# Stepwise mutation of an antibody Fv against a Spirosomataceae ACT domain-containing protein

The target was an ACT domain-containing protein from Spirosomataceae.

Target sequence: MYEQPQPDLPTLPSWQTVFQITGFDRLNFVGDVTNAIPQDEHCRILNLSFEADGVRAFGHLTVQTNDQQHFLLITRRLQSVKGLVSITQIN

Starting heavy and light variable domains, each numbered sequentially: VH: QVQLQQSGAELVRPGTSVKVSCKASGYSSTSSPIQWIKQRPGQGLEWIGVIDIDSGITDYNANFKGKATLTADKSSSIVYMQLSSLTSDDSAVYFCARGIMTPNTAKYYWGQGTTLTVSS VL: DVVMTQTPLSLPVSLGDQASISCSSSQSLLHTNGDNMLHWYLQKPGQSPKLLIYKASTRASGVPDRFSGSGSGTYFTLKISRVEAEDLGVYFCSQQLQLPLTFGGGTKLEIK

Predicted complex (target, then binder):
């Protein structure tokens, strides 16, 4: 097993994921979806597109994460949003 | 030279709590979350949970909710795991681990382990 | 939760033998990007686990080429072409497709 003593790079490889999300159209559902993504340098929302019809809210969320472990944390937080009906990674 | 240095072995009585630490050093400016894994003799590896040092966000295996609490001190790069209401079933070696898994690379580092013995 | 089943639990060998270890999962480990999120670790006595193979078939840095991984979806195999004394220990497969992270029960590679 081997460690690599390398200098930091200006950018790190990233992980882009598109989620298809459906939930109940309730107060703050989309807000809670966005709040599941941490406000830091490891995770970024690249695109957010949601529609609501008075009963359901549905759309797509694209996030960029630095590694698989941050991706897993975000996925877990999204799955725990109140009112969530379904979430599917489509890319 | 990435290192995860864990606190020393613990011998404690049932019903008490213990707090073990894991200090990360030698990583680049970008950090990855710290995992905690339990290994009892003859029972393999069991994932306890994960904590992101920078945000404080955690997730736990359902089997460890109420048993384990993960916290972090961002300024020192130390994470802590507190185990409560200890029983003999909690006697194990506990590892912290940290990895980077991207499309192009994988690097994964484990601490040396902290042995916890719960005995009356 | 993804259940990982690893066989055999014990694998006695003579030095120089080929060894083969299998790992299966209760659901596909294939990520939508085409990667199988299945990893192999070796834990030598008294040590922490070390990464051997990641994404089913890619050797970690410094791992000898006598180690190879294969498989996709729900069934994976680790092979050692000629076992050396330094290869003895317990091998674990692990999935990192979803939380909770889960591990196979381990395979102890030992001298007959």
């Amino acid at each position: 097993m081997y460690e690599q003593p390398q200098p930091d790079l200006p950018t790190l490889p990233s992980w882009q994921t598109v989620f298809q999300i459906t939930g109940f159209d309730r107060l703050n559902f989309v807000g809670d979806v966005t709040n599941a993504i941490p406000q830091d340098e490891h995770c970024r929302i690249l695109n957010l597109s949601f529609e609501a019809d008075g009963v359901r809210a549905f759309g797509h969320l694209t996030v960029q994460t630095n590694d698989q472990q941050h991706f897993l944390l975000i996925t877990r937080r999204l799955q725990s949003v109140k009112g969530l009906v379904s979430i599917t990674q489509i890319n | 030279q990435v290192q995860l240095q864990q606190s020393g072995a613990e011998l404690v009585r049932p019903g008490t709590s213990v707090k073990v630490s894991c200090k990360a050093s030698g990583y680049s400016s970008t950090s990855s979350p710290i995992q905690w894994i339990k290994q009892r003799p003859g029972q393999g590896l069991e994932w306890i949970g994960v904590i992101d040092i920078d945000s404080g966000i955690t997730d736990y295996n359902a089997n460890f909710k109420g048993k384990a609490t993960l916290t972090a001190d961002k300024s020192s790069s130390i994470v802590y795991m507190q185990l409560s209401s200890l029983t003999s079933d909690d006697s194990a070696v506990y590892f912290c681990a940290r990895g980077i898994m991207t499309p192009n690379t994988a690097k994964y580092y484990w601490g040396q382990g902290t042995t916890l013995t719960v005995s009356s | 939760d993804v259940v990982m089943t690893q066989t055999p639990l014990s694998l006695p060998v003579s030095l120089g033998d080929q060894a083969s270890i299998s790992c299966s999962s209760s659901q596909s480990l294939l990520h939508t990007n085409g990667d199988n999120m299945l990893h192999w670790y070796l834990q030598k006595p008294g040590q922490s686990p070390k990464l051997l193979i990641y994404k089913a078939s890619t050797r970690a840095s410094g791992v000898p080429d006598r180690f190879s991984g294969s498989g996709s979806g729900t069934y994976f195999t680790l092979k050692i072409s000629r076992v050396e004394a330094e290869d003895l220990g317990v091998y674990f497969c692990s999935q990192q497709l979803q939380l909770p992270l889960t591990f196979g029960g381990g395979t102890k590679l030992e001298i007959k």

All structures and binding outcomes were computational estimates, and none was measured.

## 1. Heavy p.Thr102Met

Heavy Thr102, in CDR-H3, grazed target Trp15 and Asn66. As a result of p.Thr102Met, predicted affinity fell below that of the template (the best design so far, here the starting one), which was retained. No reliable pose emerged, possibly because the longer side chain lacked room.

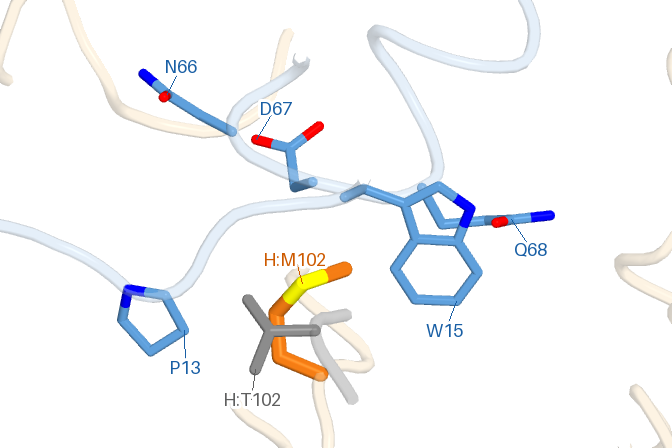
Heavy p.Thr102Met laid onto the earlier pose near target Trp15 and Asn66, with the old side chain gray, the new one orange and target residues blue. Each close-up shows one of several predicted models, with close polar atoms joined by dashes; the discussion ignores those that don't recur across predictions.

## 2. Heavy p.Pro103Tyr and light p.Gln96Leu

Heavy Pro103 rested against target Trp15, and the backbone of light Gln96, in CDR-L3, hydrogen-bonded to target Gln68. In simulations of the complex, the double variant was predicted to bind less favorably than the template and was discarded. Its placement was uncertain, and neither mutation could be singled out as the cause.

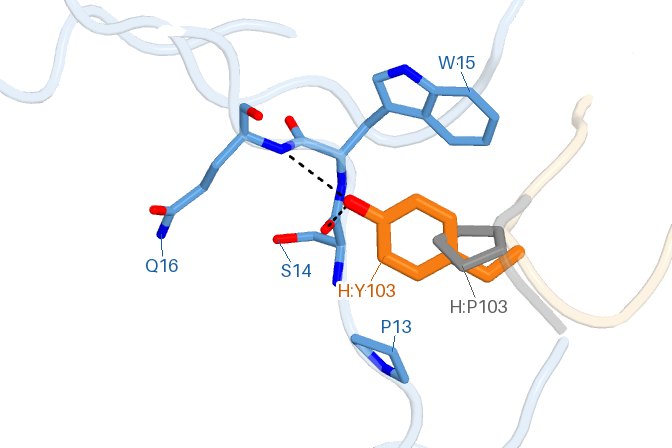
Heavy p.Pro103Tyr beside target Pro13, Ser14, Trp15 and Gln16.

## 3. Heavy p.Pro103Lys

The proline lying against target Trp15 was next replaced on its own. Introducing p.Pro103Lys was predicted to leave binding about intact, and the template stood. The lysine leaned on target Pro13 instead, its aliphatic stem perhaps supplying a comparable nonpolar contact.

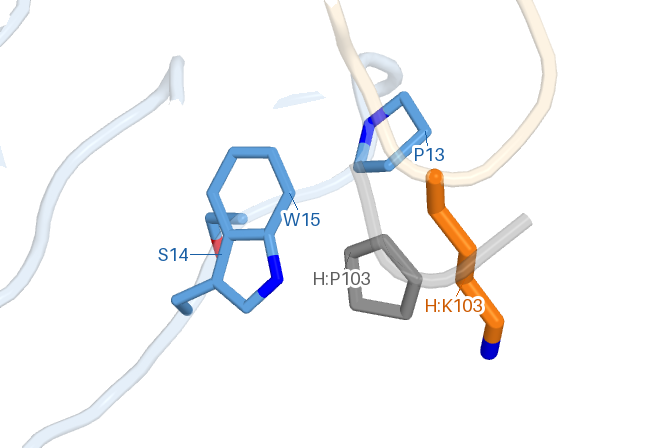
Heavy p.Pro103Lys beside target Pro13, Ser14 and Trp15.

## 4. Heavy p.Asp54Pro and p.Tyr109His

Heavy Asp54, in CDR-H2, packed against and hydrogen-bonded to target His42, while heavy Tyr109, in CDR-H3, had no persistent target contact. The variant was no different from the template in predicted binding and was not kept. Pro54 only brushed target Asp40 and His42, and His109 stayed uninvolved. Heavy Ile100 and Thr102 gained contact with target Leu12. The lost hydrogen bond was apparently dispensable or compensated.

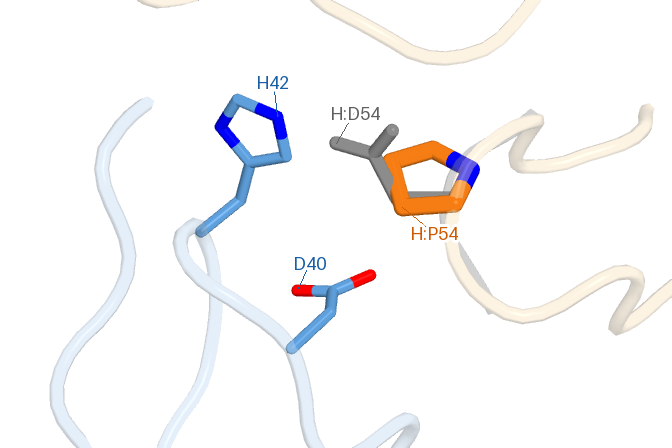
Heavy p.Asp54Pro near target Asp40 and His42, with the old binder laid onto the new pose.

## 5. Heavy p.Asp59Met

Heavy Asp59, in CDR-H2, formed a salt bridge with Arg76 on the target helix. With p.Asp59Met, predicted affinity dropped, and the mutation was rejected. The complex could not be modelled with confidence, plausibly because neutral methionine could not replace the charge pair.

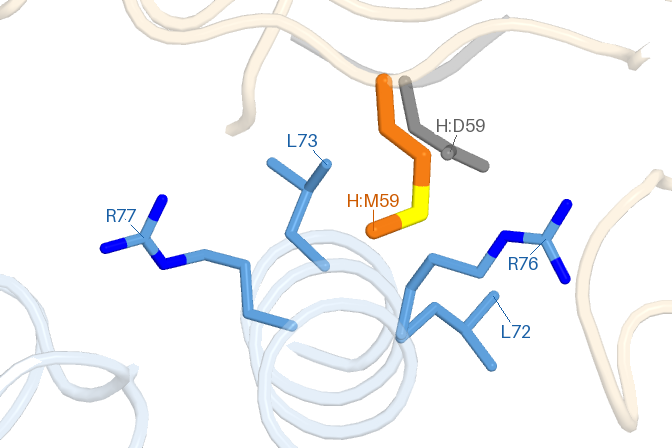
Heavy p.Asp59Met laid onto the earlier pose near target Leu73, Arg76 and Arg77.

## 6. Light p.His31Asp

Light His31, in CDR-L1, made marginal contact with target Trp15, Gln68, Phe71 and Gln89. The variant was computed to bind more favorably and became the template. Asp31 made no lasting contact, but the pose shifted and light Thr32 packed against target Gln89. Removing the ring may have let the loop seat more closely.

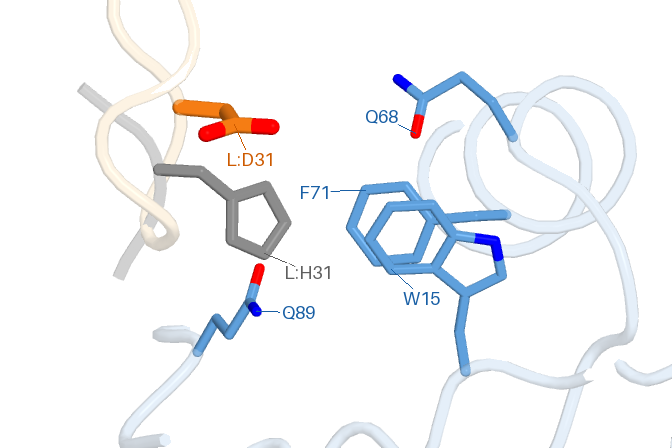
Light p.His31Asp near target Trp15, Gln68, Phe71 and Gln89.

## 7. Light p.Leu99Ile

Light Leu99, in CDR-L3, lay against target Leu72 and Arg76, and its backbone hydrogen-bonded to the arginine. Introducing p.Leu99Ile lowered predicted binding, so leucine stayed. Isoleucine kept both packing contacts but lost the hydrogen bond, although the heavy Ser31 backbone gained one to target His42. Branching close to the main chain may have disturbed the local geometry.

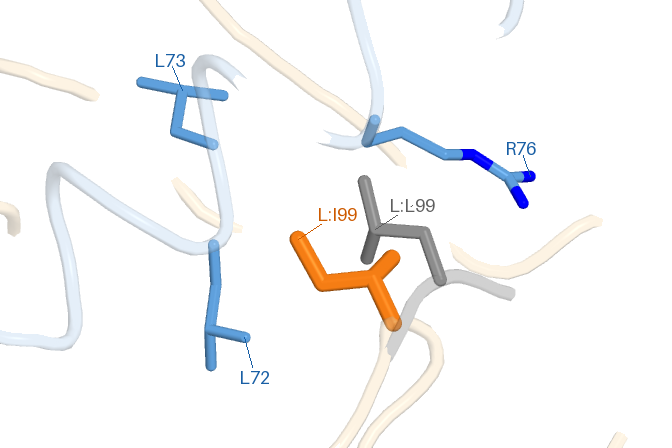
Light p.Leu99Ile beside target Leu72, Leu73 and Arg76.

## 8. Heavy p.Pro33Leu and p.Asp54Asn

Heavy Pro33, in CDR-H1, touched Gln69 and His70 on the target helix. Heavy Asp54 hydrogen-bonded to target His42 but sat near the like charge of target Glu41. The variant was predicted to be a much stronger binder and became the template.

Leu33 kept the proline's partners, whereas Asn54 had no stable contact. Heavy Ile100 and the heavy Met101 backbone engaged target Asp67, and light Gln96 packed against target Gln68. Heavy Asp52 lost its hydrogen bond to target His70, and heavy Ile57 left target Pro38. Better filling by leucine and relief of charge repulsion were both plausible, and this step could not separate them.

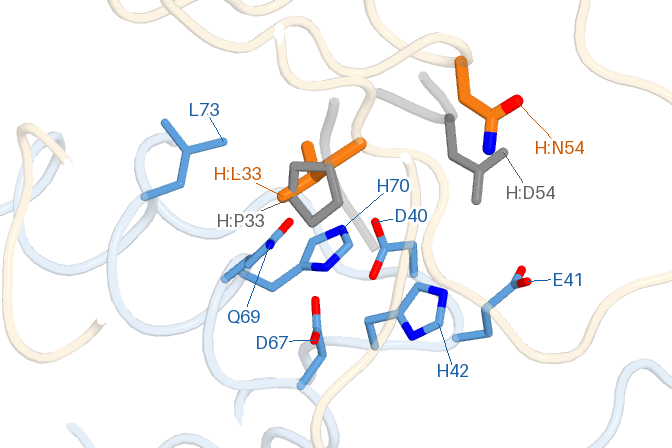
Heavy p.Pro33Leu and p.Asp54Asn near target Glu41, His42, Gln69 and His70.

## 9. Light p.Thr32Ser

Light Thr32 both hydrogen-bonded to and packed against Gln89 on a target strand. After p.Thr32Ser, predicted affinity was neither gained nor lost, and threonine was retained. Serine kept the hydrogen bond without the packing, and heavy Ser31 met target Asp67. The hydroxyl seemed to matter more than the methyl group.

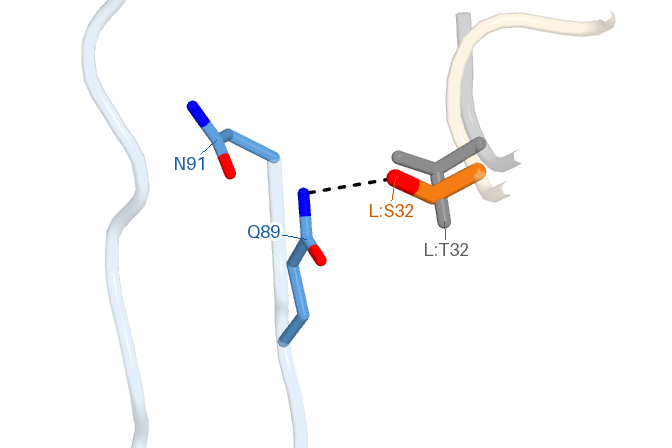
Light p.Thr32Ser beside target Gln89 and Asn91.

## 10. Heavy p.Ser29Arg and light p.Leu99Arg

Heavy Ser29, in CDR-H1, skimmed target Leu12, and light Leu99 rested on target Leu72. In simulations, the variant was predicted to bind far less favorably and was discarded. No dependable pose was found. An arginine facing target Leu72 and close to target Arg76 would be poorly matched, although the heavy-chain mutation may also have contributed.

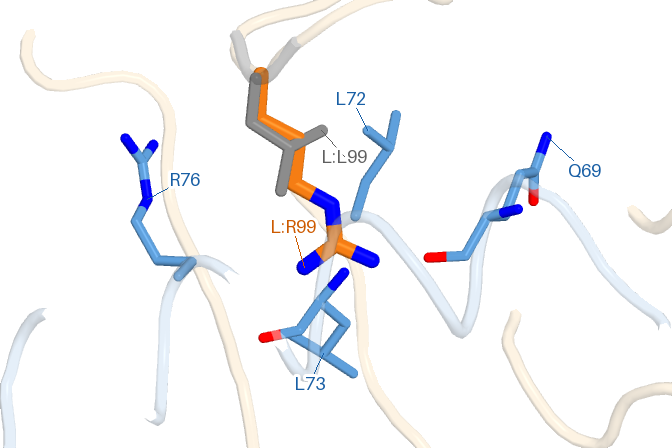
Light p.Leu99Arg laid onto the earlier pose near target Leu72 and Arg76.

## 11. Heavy p.Leu33Pro

Heavy Leu33, in contact with target Gln69 and His70, was reverted while Asn54 remained. Introducing p.Leu33Pro sharply lowered predicted binding, and the template was kept. Proline touched the same residues, but heavy Ile100 and Met101 lost their hold on target Asp67. Leucine therefore appeared central to the gain in step 8, perhaps by seating CDR-H3 against the target.

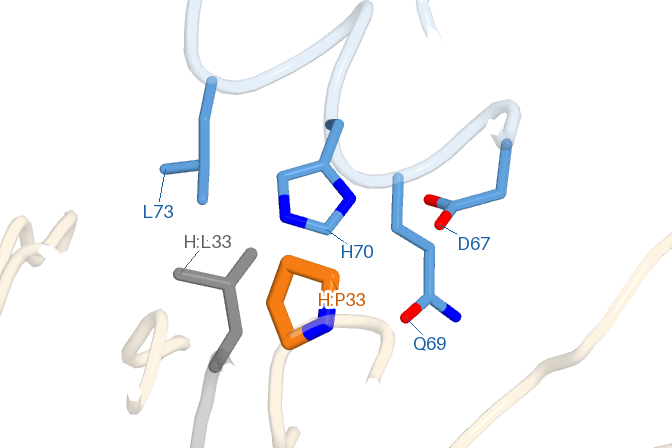
Heavy p.Leu33Pro near target Asp67, Gln69 and His70.

## 12. Heavy p.Ser31Arg and light p.Thr32Asn

Heavy Ser31 touched target His42, and light Thr32 hydrogen-bonded to target Gln89. The variant was a weaker predicted binder and was dropped. The Arg31 backbone hydrogen-bonded to His42, while Asn32 still touched Gln89 but bonded to the target Asn91 backbone instead. Heavy Tyr27 reached target Leu9, and light Gln96 lost its packing against target Gln68. The exchanged contacts may have been poorer ones, but neither mutation was isolated.

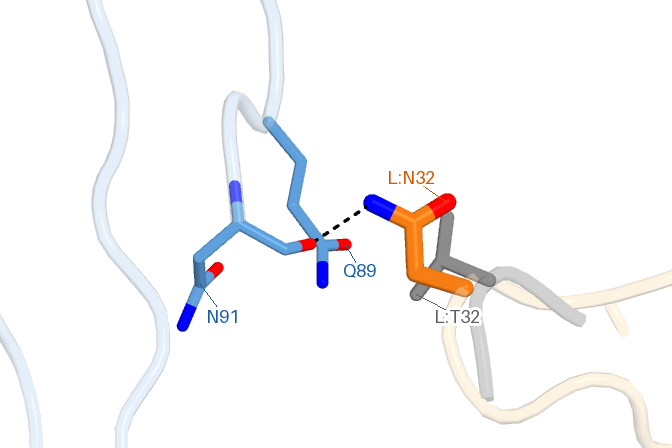
Light p.Thr32Asn beside target Gln89 and Asn91.

## 13. Heavy p.Thr102Met

In this template, heavy Thr102 packed against target Pro13. As a result of p.Thr102Met, predicted affinity fell steeply, and the mutation was again rejected. Methionine still touched Pro13, but the pose moved. The heavy Asp52 and Ile57 contacts lost in step 8 returned, while heavy Met101 lost its bond to target Asp67 and light Gln96 its packing against target Gln68. The added bulk probably displaced the binder from its better arrangement.

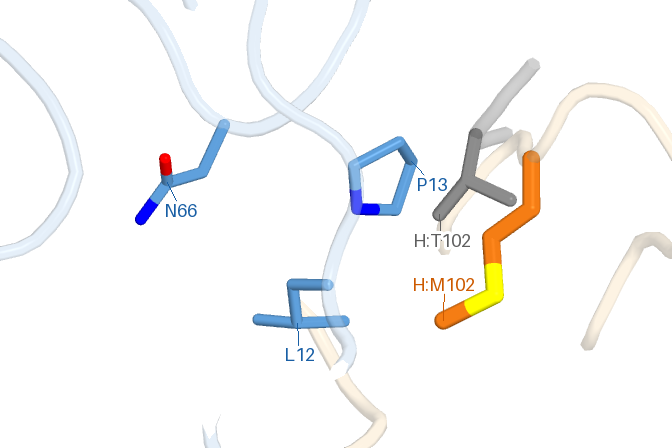
Heavy p.Thr102Met near target Leu12, Pro13 and Asn66.

## 14. Light p.Gln96Asn

Light Gln96 packed against target Gln68 and hydrogen-bonded to it through the backbone. In simulations of the complex, the variant was predicted to bind more favorably and became the template. Asparagine, one methylene shorter, kept only the hydrogen bond. The contacts did not explain the gain.

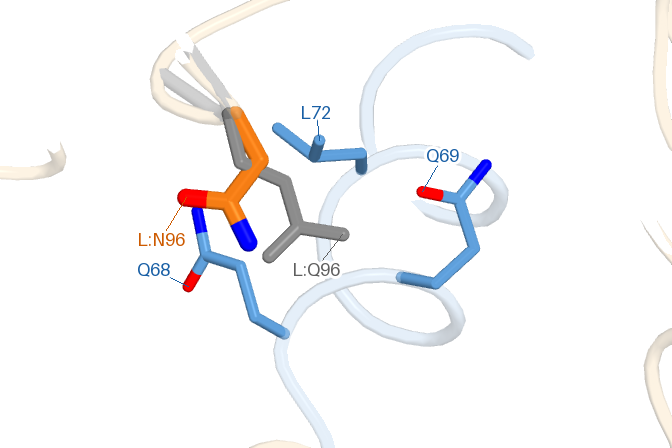
Light p.Gln96Asn beside target Gln68, Gln69 and Leu72.

## 15. Heavy p.Pro103Lys and light p.Gln98Ala

Heavy Pro103 lay along target Pro13, Ser14 and Trp15, and light Gln98, in CDR-L3, grazed target Leu72. Introducing both mutations left predicted binding essentially intact, and neither was adopted. Each new residue only brushed the same partners, while heavy Asp59 gained contact with target Leu73. Neither original side chain appeared essential.

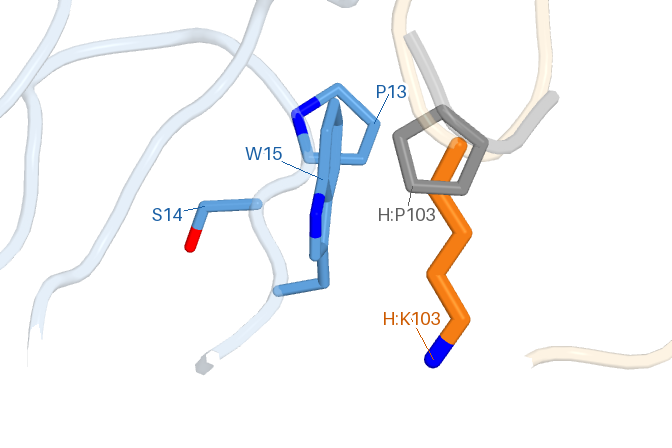
Heavy p.Pro103Lys beside target Pro13, Ser14 and Trp15.

## 16. Heavy p.Asn104Leu

Heavy Asn104, in CDR-H3, rested on target Pro13. The variant was indistinguishable from the template in predicted binding and was not kept. Leucine made the same contact, suggesting that this loop site accepted polar and nonpolar residues of similar size.

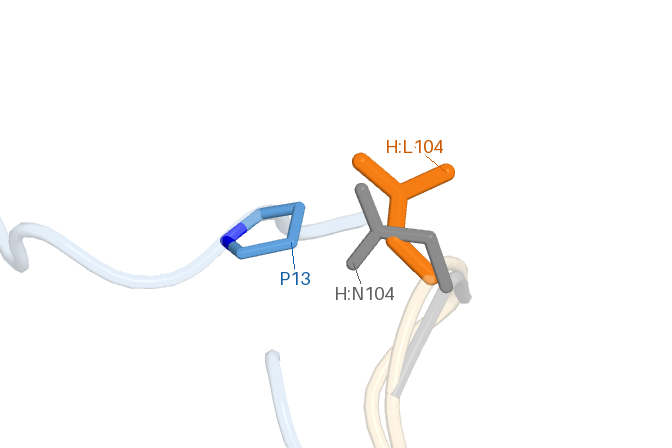
Heavy p.Asn104Leu beside target Pro13.

## 17. Heavy p.Pro103Ile

Heavy Pro103 again began against target Pro13, Ser14 and Trp15. With p.Pro103Ile, predicted affinity was about the same, and proline stayed. Isoleucine made only slight contact with Pro13 and Trp15. Heavy Ile57 and Ile100 gained target Pro38 and Leu12, respectively, while heavy Gln35 lost a hydrogen bond to target Gln69. These changes may have offset one another.

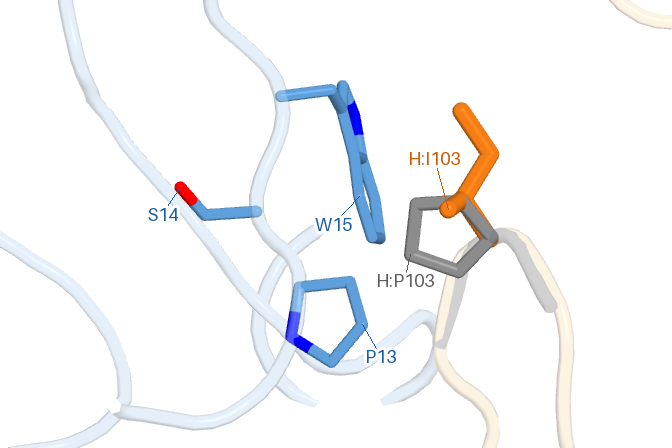
Heavy p.Pro103Ile beside target Pro13, Ser14 and Trp15.

## 18. Heavy p.Thr102Ser

Heavy Thr102 now touched target Leu12. The variant was computed to bind about as favorably as the template, which was retained. Serine contacted target Leu12 and Pro13, heavy Ile100 also reached Leu12, and heavy Pro103 left target Ser14. Together with the methionine results, this suggested a size limit at the position.

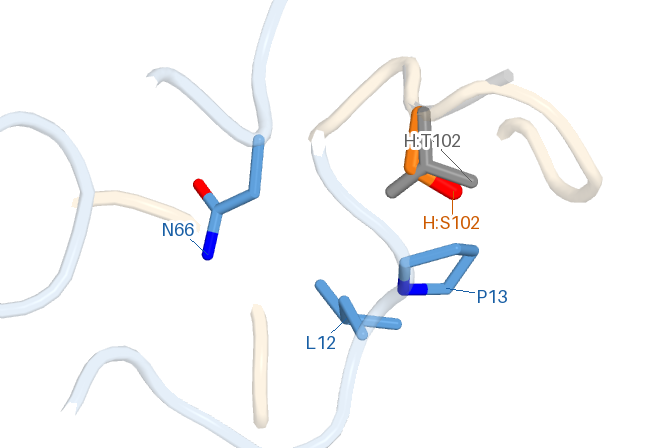
Heavy p.Thr102Ser near target Leu12, Pro13 and Asn66.

## Final design and target preferences

The best design was the template from step 14, carrying heavy p.Pro33Leu and p.Asp54Asn and light p.His31Asp and p.Gln96Asn. Its interface was modelled with confidence, and it was predicted to bind far better than the starting Fv.

Final sequences: VH: QVQLQQSGAELVRPGTSVKVSCKASGYSSTSSLIQWIKQRPGQGLEWIGVIDINSGITDYNANFKGKATLTADKSSSIVYMQLSSLTSDDSAVYFCARGIMTPNTAKYYWGQGTTLTVSS VL: DVVMTQTPLSLPVSLGDQASISCSSSQSLLDTNGDNMLHWYLQKPGQSPKLLIYKASTRASGVPDRFSGSGSGTYFTLKISRVEAEDLGVYFCSQNLQLPLTFGGGTKLEIK

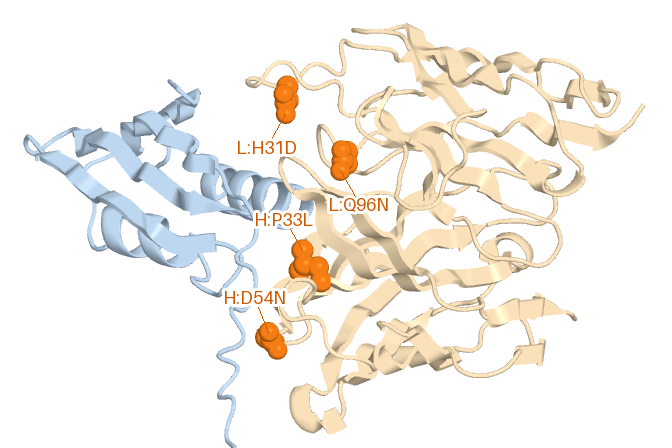
The final complex, with the target pale blue, the binder pale orange and side chains that differ from the start as orange spheres.

The predictions favored a binder centered on target Asp67 and the helix from Gln68 to Arg77. They preferred leucine at heavy 33 against target Gln69 and His70, aspartate at heavy 59 opposite target Arg76, and leucine at light 99 against target Leu72 and Arg76. Backbone hydrogen bonds from heavy Met101 to target Asp67 and Gln68, and from light 96 to Gln68, completed this core, with asparagine preferred to glutamine at light 96.

Around the core, the models favored a small hydroxyl-bearing residue at light 32 for target Gln89, threonine or serine at heavy 102, and aspartate over histidine at light 31. Neutral asparagine suited heavy 54 near the target's acidic loop, though its own benefit was not established. Heavy 103 tolerated lysine or isoleucine, and heavy 104 tolerated leucine.

The predictions argued against proline at heavy 33, methionine at heavy 59 or 102, and isoleucine at light 99. Tyrosine at heavy 103, leucine at light 96, asparagine at light 32, and arginine at light 99 or heavy 29 or 31 fared poorly only in paired mutations, so the case against each was less certain.